Designing a minibinder against a bacterial MbtH protein

The binder covers a surface of the bacterial MbtH protein where a short strand, a helix and neighboring loops meet. Aromatic and aliphatic side chains fill much of this patch, with polar and acidic ones around its edges. The binder is a helical protein of 92 residues that approaches mainly through its third and fourth helices.

Target sequence: MTTNPFEDENGTYLVLTNAEGQYSLWPEGIAVPDGWDVALTASSRAECLAHVEANWTDICPAPAGADA

Starting binder sequence: SEKRRVKRIVERLRRETRRIAKEEGDAEKILRRVREAIAEISKMRLTSKDVKRAALLLISGYLYLEHMKMKSVDGIMKILESQFKEILRILN

Computed backbone of the complex, before any changes:
Amino acid sequence: MTTNPFEDENGTYLVLTNAEGQYSLWPEGIAVPDGWDVALTASSRAECLAHVEANWTDICPAPAGADA
Amino acid sequence: SEKRRVKRIVERLRRETRRIAKEEGDAEKILRRVREAIAEISKMRLTSKDVKRAALLLISGYLYLEHMKMKSVDGIMKILESQFKEILRILN
Repeated sequence: MTTNPFEDENGTYLVLTNAEGQYSLWPEGIAVPDGWDVALTASSRAECLAHVEANWTDICPAPAGADA
Repeated sequence: SEKRRVKRIVERLRRETRRIAKEEGDAEKILRRVREAIAEISKMRLTSKDVKRAALLLISGYLYLEHMKMKSVDGIMKILESQFKEILRILN
């Protein structure tokens, strides 16, 4: 039975982030892709969404020394 | 208007990927168009929680398809259509 792993409201997910400041939801149990880091360890779908909402305020990579 | 702009991007992407799947059967071209849409959205400053969720779902679907090295047009479209459905529900 093939289902989209992101459709399980009761599932456990990770939040991933990369050097470009992008975020991804990721099903627990699948190997984390190269180039992505775990920003939130295994949490409910709702917790993952809340994390992204709170932290994704600017899609552009965080500017190094942009204060000038 | 960011919600409307992102909704328009995703609706165009859905139409384009369906056309490519049916008319060309080119899995790499489908994934390239998804990546381009993600890049377009990534240049936007997103403030709406609905839009952030939509962007998250689009990126998540793409990353999954790339990670699984999906080459099947039918397999790719099954995942994409599921993501498009949820994204457009959120942005409706």

All structures and binding outcomes here are computed rather than measured. Each trial changes the best binder so far, called the incumbent, and is compared with it.

Q: What does L56F+L63K do? Both leucines lie on helix 3, L56 against target Y23, S24, L25 and V52, and L63 against target W26, P33 and W36.

A: Predicted binding is far weaker, and the starting design remains the incumbent. The binder cannot be placed reliably, so its new contacts are unknown. Phenylalanine may crowd its site, or lysine may bring a charge among nonpolar rings, but the trial cannot separate the two.

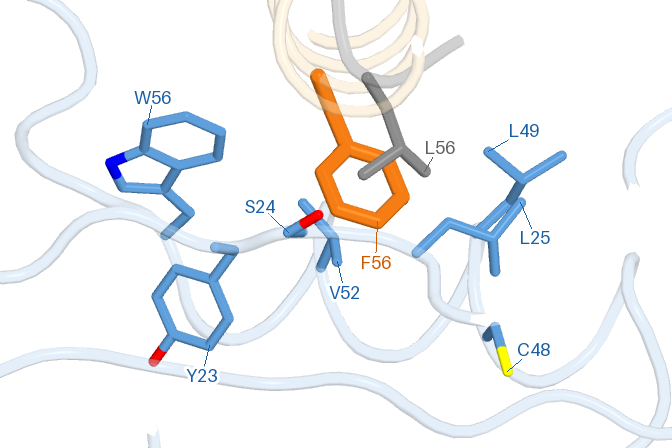
L56F is shown near target Y23, L25 and V52, with the old side chain gray, the new one orange and target residues blue. In every panel, a dashed line is a polar contact in that particular model; the discussion ignores those that don't recur across predictions.

Q: How does Y64F+H67I fare? On helix 3, Y64 touches target P5, F6, W26 and I30, while H67 touches target W26 and P33 and hydrogen-bonds to the A31 backbone.

A: The pair is predicted to impair binding and is dropped. F64 and I67 keep the same packing partners, but the bond to target A31 disappears. Removing polar groups from these sites may be the cost, though either change could be responsible.

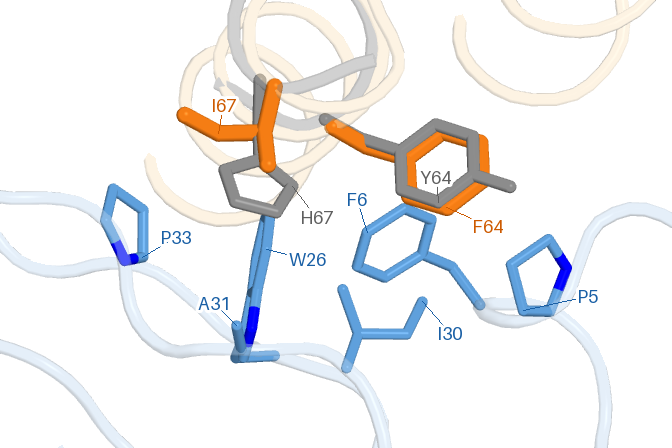
Y64F+H67I is shown with target P5, F6, W26, I30, A31 and P33.

Q: What about H67N+S82N? This replaces the same histidine along with S82 on helix 4, which rests against target N4 and hydrogen-bonds to N4 and E7.

A: Predicted binding is about the same, so the incumbent stays. N67 still touches target W26 and P33, and N82 touches target N4, but neither keeps its predecessor's hydrogen bonding. Those bonds therefore appear dispensable here.

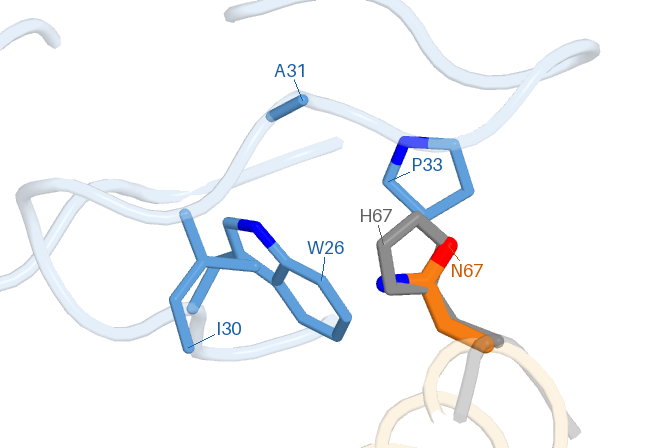
H67N is shown beside target W26, I30, A31 and P33.

Q: What follows from K52R+G61L on helix 3? K52 lies against target W56 and hydrogen-bonds to the backbone of E53 and W56, while G61 only grazes target F6.

A: This design is predicted to bind more tightly and becomes the incumbent. R52 stays against target W56 without the backbone bonds, and L61 still only grazes target F6. Binder Y64 gains target P27, while binder L46 and A55 lose target I59 and W56, respectively. These contacts do not clearly explain the gain, though replacing a flexible glycine may steady the helix.

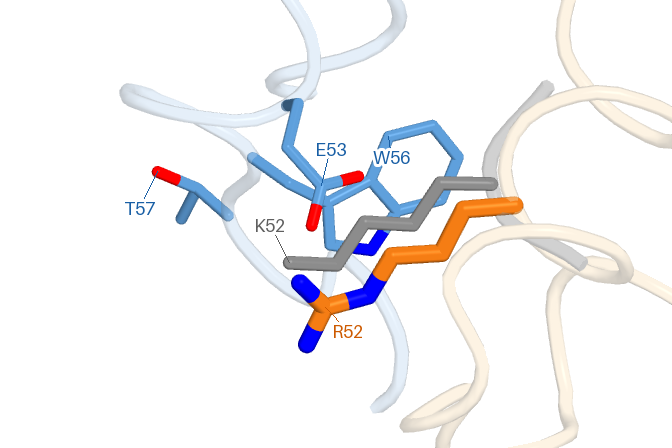
K52R is shown near target E53, W56 and T57.

Q: What does K49R do? This helix 3 lysine rests against target E53.

A: The change is predicted to be harmless but brings no gain and is not kept. R49 adds a salt bridge to target E53, which may be worth little where water competes for both charges.

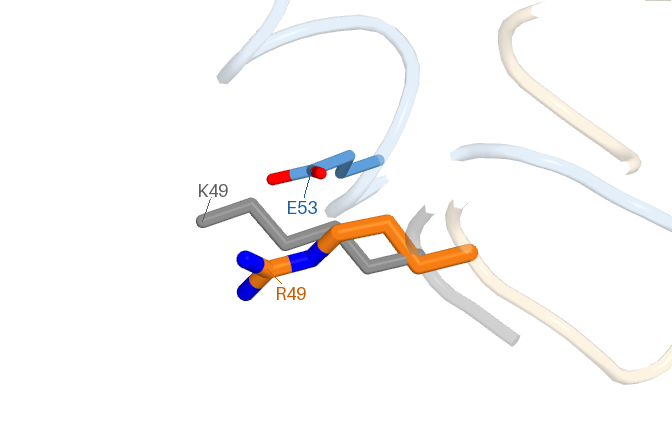
K49R is shown with target E53.

Q: How does L63V fare? The leucine sits against target W26, P33 and W36.

A: Predicted binding hardly moves, and leucine stays. V63 no longer reaches target P33 but keeps both tryptophans, suggesting that a smaller nonpolar side chain is enough.

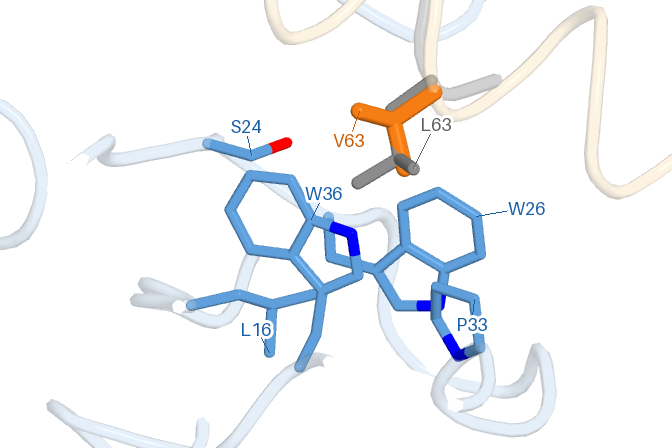
L63V is shown among target L16, W26, P33 and W36.

Q: And L56V, where leucine meets target Y23, S24, L25 and V52?

A: The design is predicted to bind about as well as the incumbent, which stays. V56 keeps all those partners, probably preserving the nonpolar fit, and the backbone of binder L46 gains a hydrogen bond to target D58.

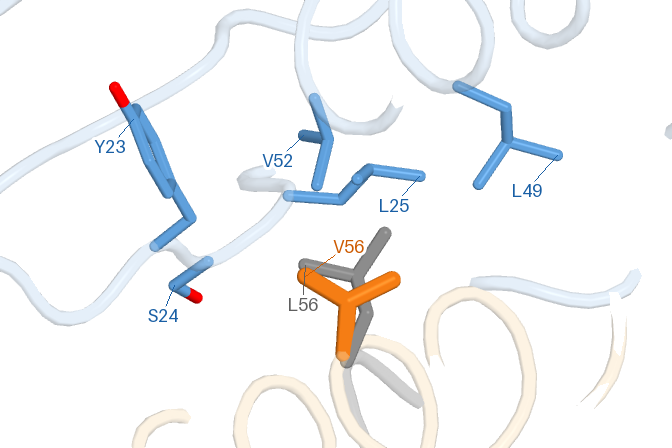
L56V is shown beside target Y23, S24, L25 and V52.

Q: What comes of L65M? This helix 3 leucine has no consistent contact with the target.

A: The change is predicted to be helpful and is carried forward. M65 has no consistent target contact either, but binder L61 now settles against target F6, while binder S82 stops packing against target N4. The benefit is presumably indirect, perhaps a shift in how the binder's helices fit together.

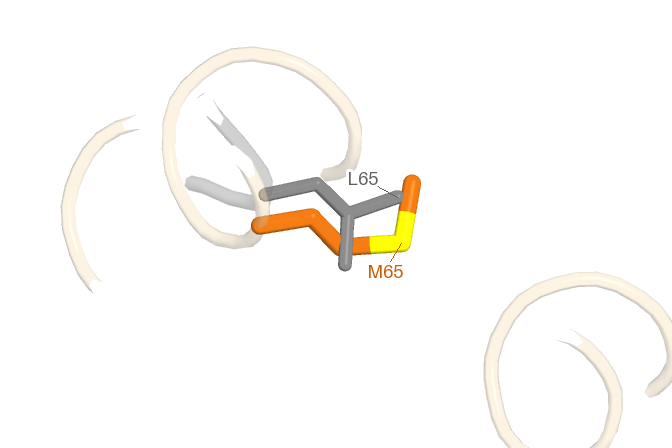
L65M is shown with no target residue close enough to draw.

Q: What does S60T+M68W do to helix 3's hold on the target? S60 touches target F6 and L25 and hydrogen-bonds to the L25 backbone, and M68 touches target I30.

A: The design is predicted to bind far more weakly and is discarded. T60 keeps serine's contacts, but W68 finds no steady partner. Binder Y64 loses target I30, and binder H67 trades target A31 and P33 for I30, although binder I59 gains target Q22 and W36. Tryptophan may disturb the fit along this target loop, or threonine's extra methyl may crowd a close approach.

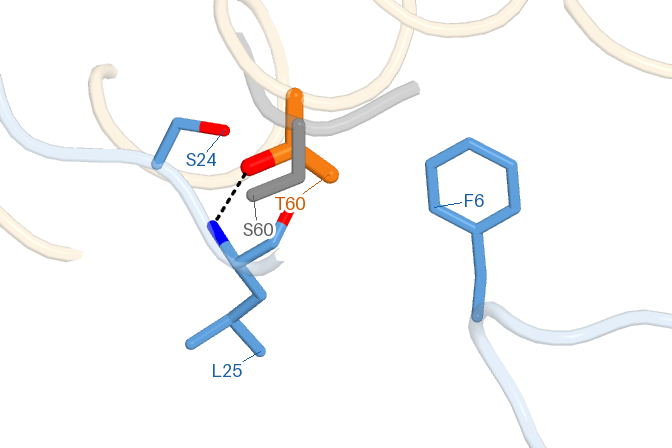
S60T is shown with target F6, S24 and L25.

Q: What about L46Q+R53K? L46, in a binder loop, brushes target W56 and D58, and R53 on helix 3 leans on target L49.

A: Predicted binding is essentially unchanged, and neither change is kept. Q46 lies against target W56 and hydrogen-bonds to it, while K53 retains target L49. The new bond may merely replace one to water.

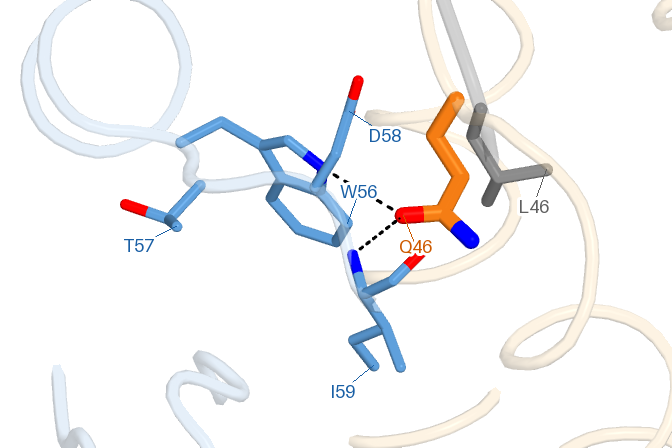
L46Q is shown near target W56, T57, D58 and I59.

Q: How does R52K+L56A fare? R52 rests on target W56, and L56 on target Y23, S24, L25 and V52.

A: The pair is predicted to be harmless, without displacing the incumbent. K52 touches target E53 and W56 and bonds to the W56 backbone, while A56 keeps only target V52. Binder L57 picks up target L49 and binder I59 picks up target Q22 and W36, so neighbors may compensate for the smaller side chain.

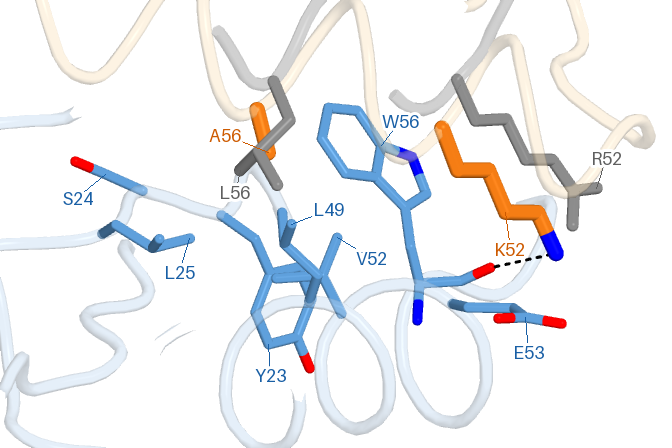
R52K+L56A is shown with target Y23, L25, V52, E53 and W56.

Q: What happens with R52K+L61A? In the incumbent, R52 lies against target W56 and L61 against target F6.

A: Predicted binding is weaker, so the incumbent stands. K52 keeps target W56 and bonds to its backbone, but A61 scarcely reaches target F6. Since R52K is tolerated in the previous pairing, losing leucine's bulk is the likelier cause, though it is not tested alone.

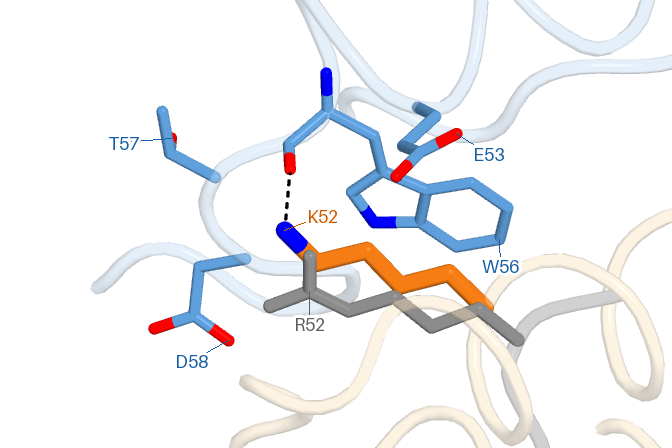
R52K is shown beside target E53, W56, T57 and D58.

Q: What does R45Y+S60F do? Binder R45, in a loop, skims target D58, while S60 touches target F6 and L25 and bonds to the L25 backbone.

A: The pair is predicted to be harmful and is dropped. Y45 only skims target C60. F60 spreads over target F6, Y13, L25, W26 and P27 but lacks the backbone bond. Binder H67 loses its bond to target A31, and binder I79 and Q83 lose contacts with target N4, despite some new packing elsewhere. The large ring may wedge the surfaces out of their earlier fit.

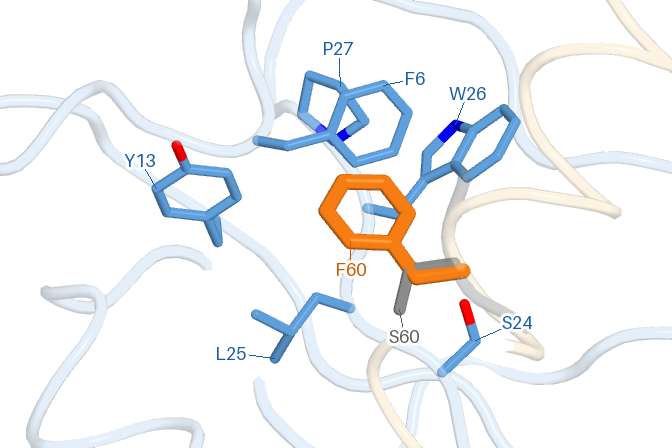
S60F is shown among target F6, Y13, L25, W26 and P27.

Q: What about E2M+K49R? E2, on helix 1, has no lasting target contact, while K49 touches target E53 and, in this incumbent, forms a salt bridge with it.

A: Predicted binding is stronger, and both changes join the incumbent. M2 has no lasting target contact either, and R49 touches target E53 without a salt bridge. Binder R52 now makes that bridge, while binder I79 and S82 gain packing against target T2 and N4, respectively. These shifts may explain the gain, but K49R alone is neutral in an earlier design and E2M is never isolated, so the credit is uncertain.

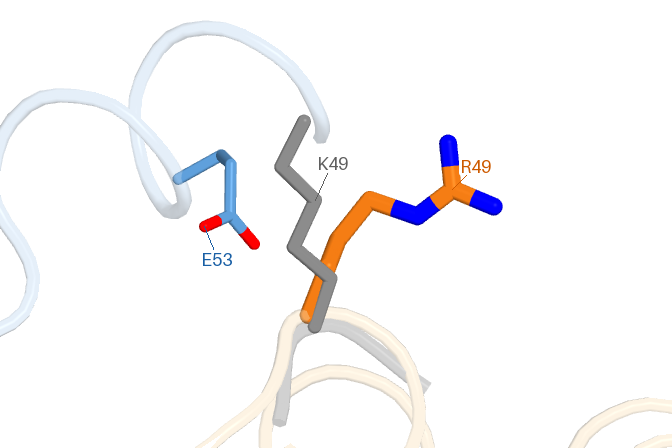
K49R is shown next to target E53.

Q: How does L56T+L61V fare? L56 meets target Y23, S24, L25 and V52, and L61 meets target F6.

A: Together they are predicted to impair binding, and both leucines stay. T56 loses target L25 and V52, and V61 only grazes target F6. Gains elsewhere, including a salt bridge from binder E86 to target R45, do not compensate. Since smaller nonpolar residues are tolerated at binder position 56, threonine's polarity there or valine's shorter reach at 61 may be responsible.

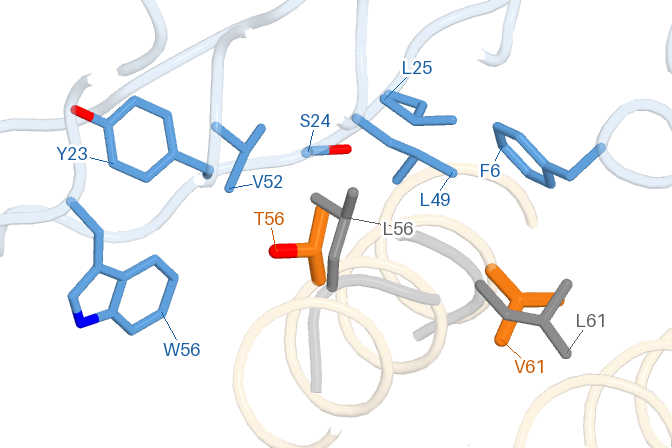
L56T+L61V is shown with target F6, Y23, S24, L25 and V52.

Q: What comes of H67A+S82E? H67 touches target W26 and P33 and bonds to the A31 backbone, while S82 touches target N4 and bonds to N4 and E7.

A: The design is predicted to bind more weakly and is not kept. A67 retains only target W26. E82 bonds to the target's N4 backbone and touches N4 and E7, placing its negative charge near that of E7. Repulsion, lost packing or both could account for the result.

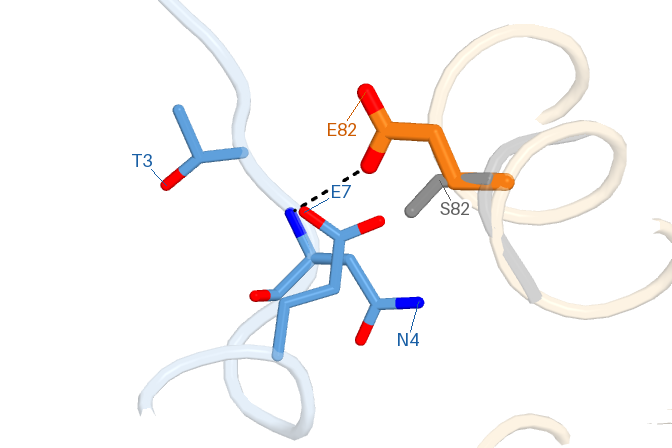
S82E is shown near target T3, N4 and E7.

The best design overall carries E2M+K49R+K52R+G61L+L65M. Its interface is modelled with confidence, and its predicted binding is far stronger than that of the starting design.

Final binder sequence: SMKRRVKRIVERLRRETRRIAKEEGDAEKILRRVREAIAEISKMRLTSRDVRRAALLLISLYLYMEHMKMKSVDGIMKILESQFKEILRILN

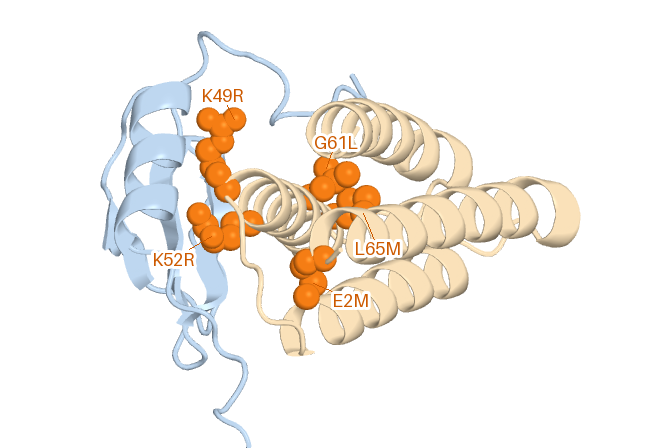
The whole final complex is shown with the target pale blue, the binder pale orange and the side chains that differ from the start as orange spheres.

The predictions favor a largely nonpolar face on helix 3, laid across target F6, L25, W26 and their neighbors. Binder positions 56 and 63 suit aliphatic side chains, with valine serving about as well as leucine. Position 61 appears to favor leucine, which can reach target F6. The best design keeps a small serine at 60 against the target backbone, tyrosine at 64 among the target's rings, and histidine at 67, where asparagine also seems acceptable. Methionine at 65 is favored despite making no steady target contact.

At the edges, the predictions favor a design with arginines at binder positions 49 and 52 near target E53, and an uncharged polar residue at 82 near target N4 and E7. An added hydrogen bond or salt bridge does not by itself promise a gain. The cautions all come from paired changes and so remain tentative: avoid an aromatic or polar residue at 56, extra bulk at 60 or 68, a shorter side chain at 61, a charge at 63, purely nonpolar replacements at 64 and 67, and an acid at 82.